# Nanobody interface with a DUF3504 protein

The starting design is a nanobody (VHH) that sits with all three CDR loops against a DUF3504 domain-containing protein from Heteroscleromorpha, possibly a single domain of that protein. All structures and binding changes here are computed, and none is measured in the lab.

Target: MKRLTAKGLGAILKKAECIEIDEEETLWSKGILGDHSPSSLLNTIFYMNGLYFALRSGKEHRQLRYSPCQIKIIEKERQIPYLEFSEEISKNNPGGLKGRKITPKVVKHYANLEKPHHCFVRIFKKYNRLCPENRPSDAFYLKPMSKPREDCWFTPVAVGHNTLRQMTKTMFKMGEIKGVKTNHSLQTTAATRL

Starting nanobody: QVQLQESGGGLVQAGGSLRLSCAASGRTKIIDVMGWFRQAPGKEREFVAAIILLIDFTKYVDSVKGRFTISRDNSKNTVYLEMNSLKPEDTAVYYCGASNGGAMDYDEEEAYKYWGQGTQVTVSS

Numbering runs sequentially along each chain rather than by an antibody scheme.

The site includes a basic target helix carrying Arg122, Lys125, Lys126 and Arg129, and a neighbouring loop with Leu113, Pro116, His117 and Cys119. The binder's CDR2 spans both, and CDR3 rests against Pro116, His117 and Arg122. CDR1 reaches Lys126, Arg129 and the outlying Glu150.

Each round makes one or two swaps in the baseline, the best design so far, and is judged against it.

## The His117 edge and the basic helix

Round 1 swaps the binder's Met104 to Glu, which is predicted to leave the association with the target essentially unaltered. Both side chains lie against target His117, so this CDR3 contact does not seem to require a hydrophobic residue. Met104 stays.

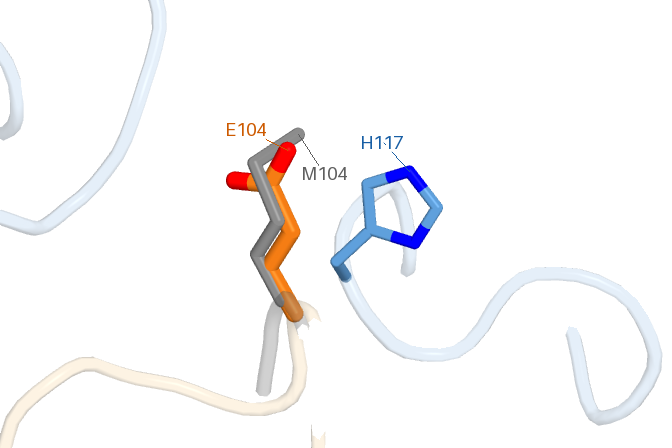
Met104 to Glu beside target His117, with the old side chain in gray, the new one in orange and target residues in blue. The close-ups each come from a single predicted structure, whose polar contacts are dashed; the description keeps to bonds found in a majority of the models.

Round 2 combines Asp32 to Glu with Phe57 to Ala. Its predicted effect is to improve binding, and the pair becomes the baseline. Binder Asp32 forms a salt bridge with target Lys126. Glu, one methylene longer, keeps that bridge and adds one to Arg129, though it remains near the target's negative Asp35.

In CDR2, Ala57 keeps the contact with target Leu113 but gives up Pro116, while binder Ile55 now touches both. Longer reach for the acid or more room for Ile55 could explain the gain, and the pairing leaves the credit unassigned.

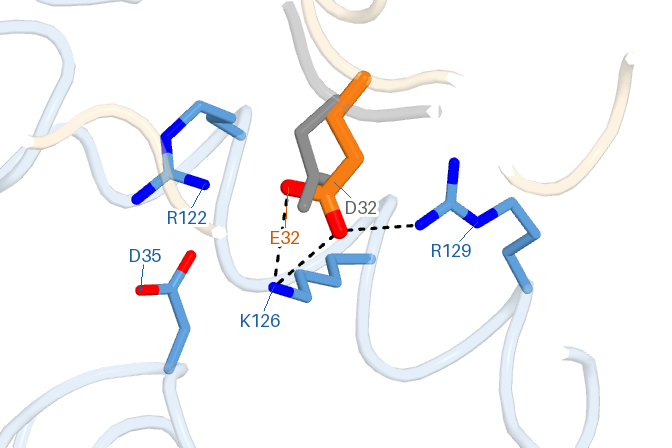
Asp32 to Glu, with target Asp35, Arg122, Lys126 and Arg129.

In round 3, the Leu54 to Tyr variant behaves in the model as a binder equivalent to the baseline. Leu54 lies along target Arg122, Lys125 and Lys126, with a backbone hydrogen bond to Lys125. Tyr keeps all this and extends to Arg129. Elsewhere, binder Ile55 reaches target Ala111, and binder Asn100 and Tyr114 hydrogen-bond to Glu150. The added contacts bring no clear benefit, and Leu is retained.

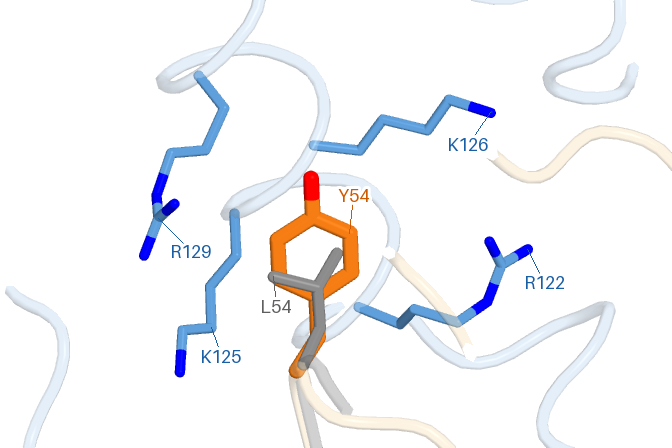
Leu54 to Tyr, with target Arg122, Lys125, Lys126 and Arg129.

## The Leu113 patch and the acidic flank

Round 4 makes two CDR2 swaps, Ile55 to Trp and Ala57 to Leu. Together they are predicted to weaken the association severely, and the model cannot place the nanobody reliably. In the baseline, Ile55 nestles among target Leu113, Pro116, Cys119, Val121 and Arg122, with Ala57 next to Leu113. Enlarging both residues may overfill this largely nonpolar patch. Neither swap is kept.

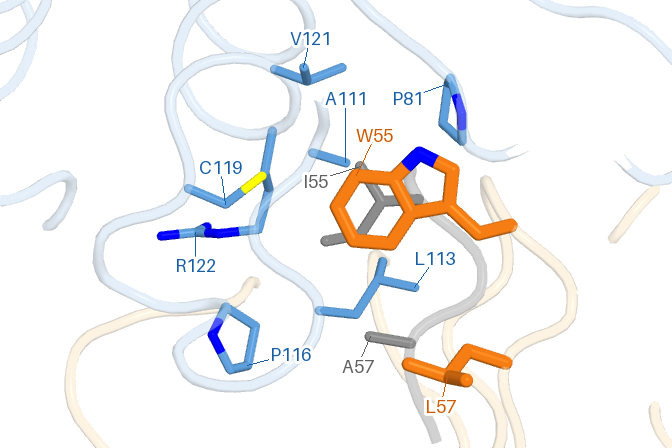
Ile55 to Trp and Ala57 to Leu, with target Pro81, Ala111, Leu113, Pro116, Cys119, Val121 and Arg122.

Round 5 pairs Arg27 to Ser with Lys29 to Tyr in CDR1. The computed effect is to reduce binding, and the baseline stands. Binder Arg27 makes a salt bridge to target Glu150, which the short, neutral Ser only grazes. Lys29 has a backbone hydrogen bond to target Arg129, whereas Tyr hardly meets that residue. Either loss could matter, as could removing positive charge near the target's acidic Glu150 and Asp151.

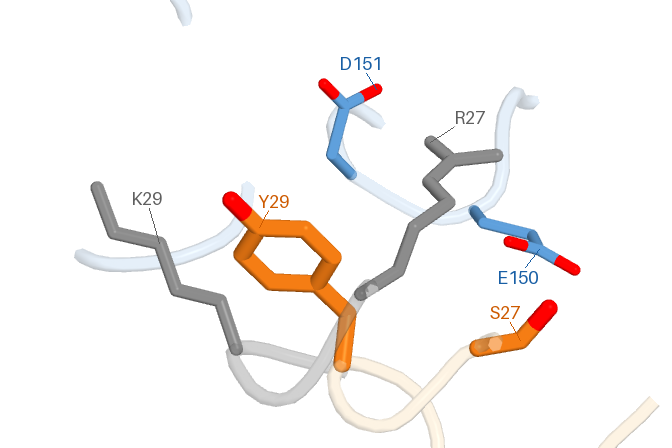
Lys29 to Tyr and Arg27 to Ser, with target Glu150 and Asp151.

## CDR3 and the residues facing the helix

The round 6 variant, Gly102 to Tyr, is modelled as binding about as well as the baseline. Binder Gly102 only brushes target Asp35 and Lys126. Tyr settles against Pro116, His117 and Arg122 and hydrogen-bonds to the His117 backbone. There is evidently room for a ring, but the contacts do not explain why it gains nothing. Gly stays.

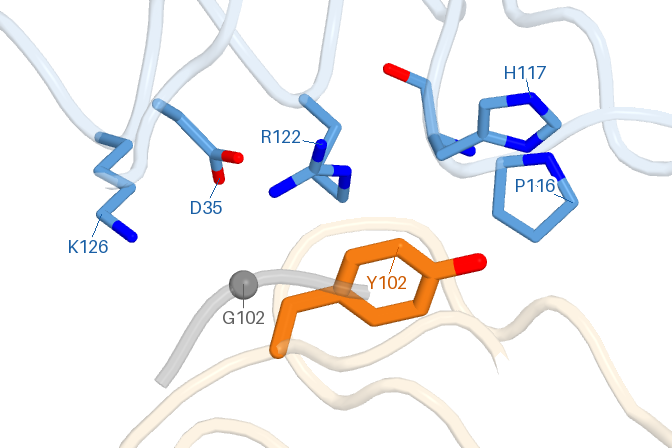
Gly102 to Tyr, with target Asp35, Pro116, His117, Arg122 and Lys126.

Round 7 takes Glu32 to Lys and Ile55 to Gln. The predicted association is far weaker, with no dependable binding arrangement, and both swaps are dropped. Lys puts a positive charge where binder Glu32 pairs with target Lys126 and Arg129. Gln brings a polar amide to the nonpolar patch around Leu113 and Val121. Each is a plausible cause, and this round cannot separate them.

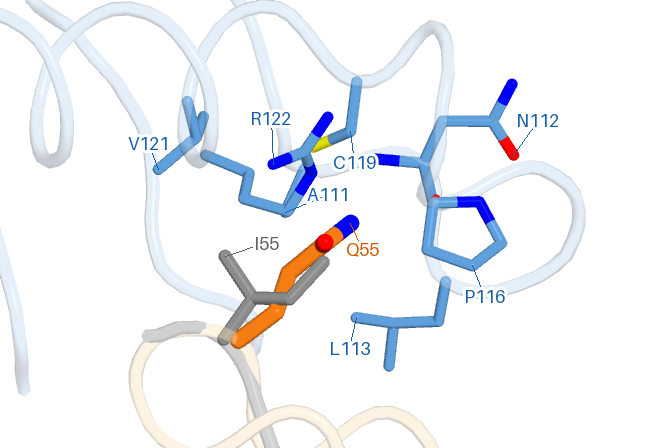
Ile55 to Gln, laid onto the earlier design's pose, with target Ala111, Asn112, Leu113, Pro116, Cys119, Val121 and Arg122.

Round 8 swaps Leu54 to Asp, which improves predicted binding and gives a new baseline. Asp keeps the backbone hydrogen bond and packing with target Lys125. It gives up Leu's contacts with Arg122 and Lys126 but forms a salt bridge with Arg129. Next door, binder Ile55 extends its contacts to target Pro81 and Ala111. Since the larger Tyr makes no difference at position 54, the likely lesson is that this basic surface rewards opposite charge more than coverage.

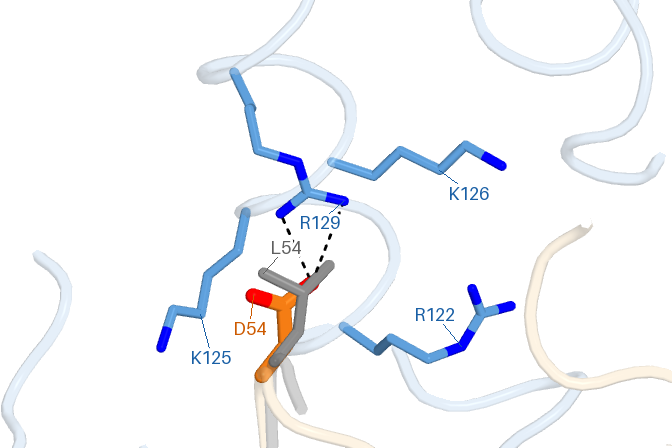
Leu54 to Asp, with target Arg122, Lys125, Lys126 and Arg129.

In round 9, the Lys29 to Arg variant is expected to bind much like the baseline. Binder Lys29 now rests against target Arg129, and Arg makes a backbone hydrogen bond to the same residue. Both are long and positive, which probably makes them interchangeable here. Lys stays.

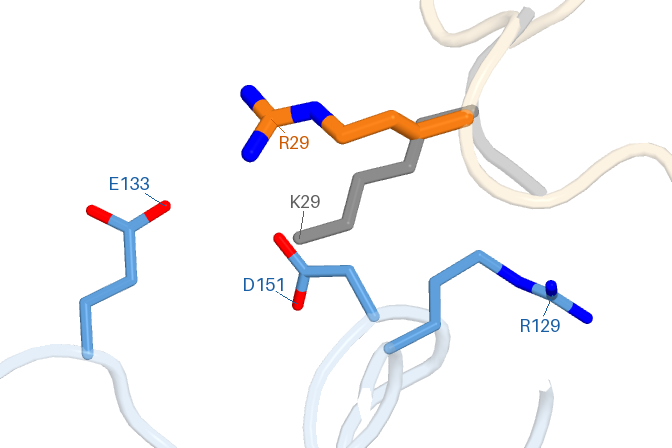
Lys29 to Arg, with target Arg129, Glu133 and Asp151.

## Around Pro116 and Arg122

Round 10 swaps Ile52 to Leu, weakening the modelled association, so Ile is kept. This CDR2 residue touches both target Pro116 and Arg122, while Leu holds only Pro116. Binder Tyr106 also loses Pro116, and a new contact between binder Asp54 and Arg122 does not make up the difference. Ile and Leu are the same size, so the position of the branch seems to matter for the fit.

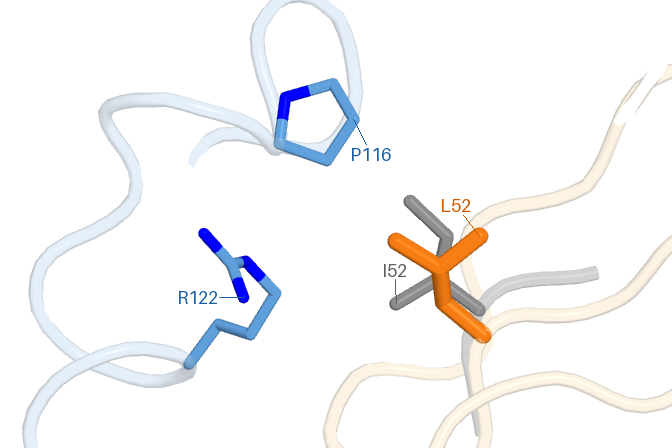
Ile52 to Leu, with target Pro116 and Arg122.

Round 11 combines Asn100 to Thr with Ala103 to Pro in CDR3, and does essentially nothing to predicted binding. Binder Asn100 has only a glancing contact with target Glu150, and Thr has no persistent partner. Pro keeps Ala103's packing against Pro116, His117 and Arg122 but loses the backbone hydrogen bond to His117. Binder Asp54 again picks up Arg122 as Tyr106 leaves Pro116. A compact nonpolar residue appears sufficient at 103. The baseline is unchanged.

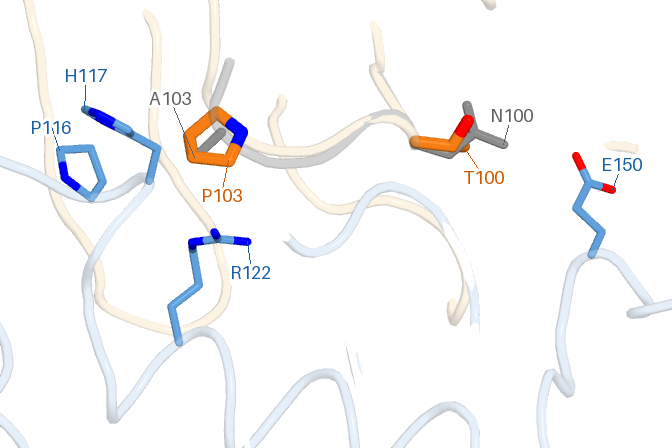
Ala103 to Pro and Asn100 to Thr, with target Pro116, His117, Arg122 and Glu150.

## The rim near Glu150 and Asp151

Round 12 pairs Lys29 to Leu with Asn100 to Glu. The variant is predicted to be a badly compromised binder and is set aside. Leu scarcely reaches target Arg129, and Glu100 finds no lasting contact. Binder Arg27 loses its salt bridge to target Asp151, Ile52 loses Arg122, and Ala103 loses Pro116.

The small local changes hardly account for so large a drop. Removing a positive charge and adding a negative one near Glu150 and Asp151 may unsettle the wider interface, though neither swap is tested alone.

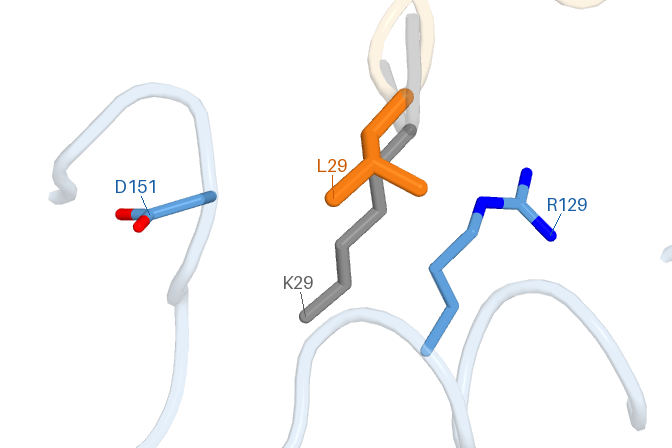
Lys29 to Leu, with target Arg129 and Asp151.

## CDR2 between the target's loops and helix

Round 13 swaps Ile55 to Asn, which sharply weakens the predicted association and leaves the nanobody's placement uncertain. In this baseline, Ile55 is surrounded by target Pro81, Ala111, Leu113, Pro116, Cys119, Val121 and Arg122. Asn is close in size but polar, and burying its amide among mostly nonpolar groups is probably costly. Ile stays.

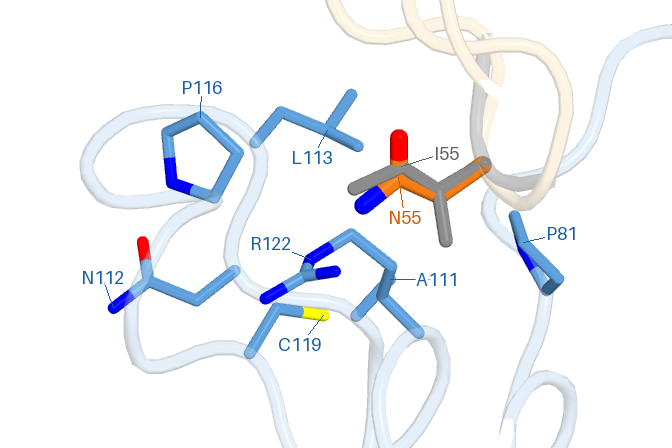
Ile55 to Asn, laid onto the earlier design's pose, with target Pro81, Ala111, Asn112, Leu113, Pro116, Cys119 and Arg122.

Round 14 tries Ile55 to Trp on its own. It greatly reduces computed binding, again without a trustworthy pose, and is not kept. Trp is hydrophobic, but its broad, rigid ring is probably too large for the pocket Ile fills. This suggests that Trp alone could account for the round 4 result. Taken with Asn, it points to a need for both nonpolar character and the right size.

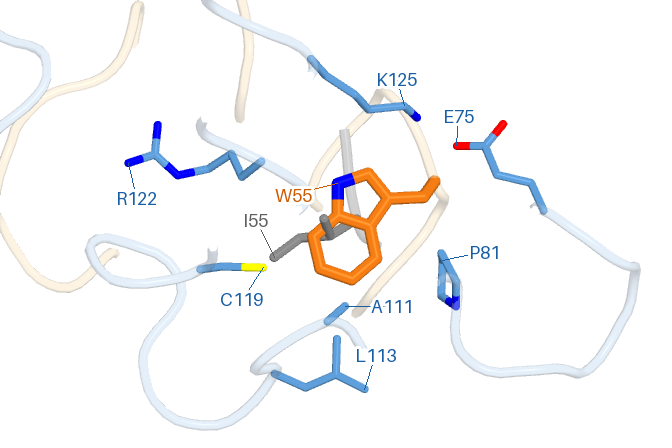
Ile55 to Trp, with target Glu75, Pro81, Ala111, Leu113, Cys119, Arg122 and Lys125.

Round 15 combines Asp54 to Leu with Ala103 to Asn. The variant behaves as a weaker binder in the prediction, and the baseline holds. Leu regains its contacts with target Arg122 and Lys126 but forfeits the Arg129 salt bridge. Asn103 keeps none of Ala's contacts with Pro116, His117 and Arg122.

Binder Met104 gains Arg122, while Lys29 loses Arg129, Ile52 loses Arg122, and Ile55 loses Pro81. Round 8 already favors Asp over Leu at 54, so any added cost from Asn is unclear.

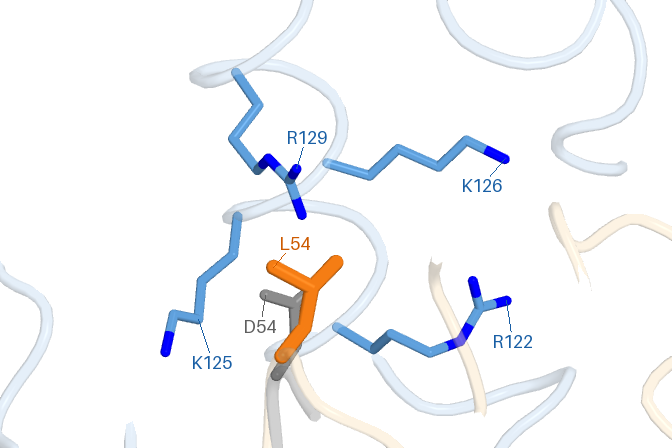
Asp54 to Leu, with target Arg122, Lys125, Lys126 and Arg129.

## The resulting interface

The best design overall is the round 8 baseline, carrying Asp32 to Glu, Leu54 to Asp and Phe57 to Ala. It is predicted to bind far better than the start, with a confidently modelled interface.

Final nanobody: QVQLQESGGGLVQAGGSLRLSCAASGRTKIIEVMGWFRQAPGKEREFVAAIILDIDATKYVDSVKGRFTISRDNSKNTVYLEMNSLKPEDTAVYYCGASNGGAMDYDEEEAYKYWGQGTQVTVSS

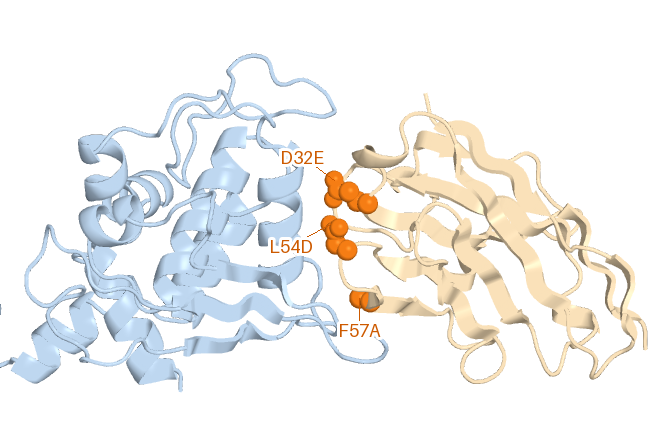
The whole final complex, with the target in pale blue, the binder in pale orange and side chains that differ from the start as orange spheres.

## What the target wants

The predictions favor a medium-sized hydrophobic anchor with acidic residues nearby. Binder Ile55 is the anchor, filling the pocket around target Leu113, Pro116 and Val121. Ile52 supports it against Pro116 and Arg122, where even Leu does worse.

Facing the basic helix, they favor Asp54, paired with target Arg129, and Glu32, which in the final model bridges to Arg122 and Lys126. The evidence for Glu32 is shared with the small Ala57 beside Leu113.

On the acidic flank, the predictions support keeping binder Arg27 against target Glu150 and Asp151, and Lys or Arg at 29, although the losses there come from paired swaps. In CDR3, compact Ala or Pro suits position 103, while 102 and 104 tolerate the changes tried without gain.

The clearest thing to avoid is a polar or bulky residue at 55. The predictions also caution against a positive charge at 32, and against stripping positive charge from CDR1 or adding an acid at 100, near the target's own acids.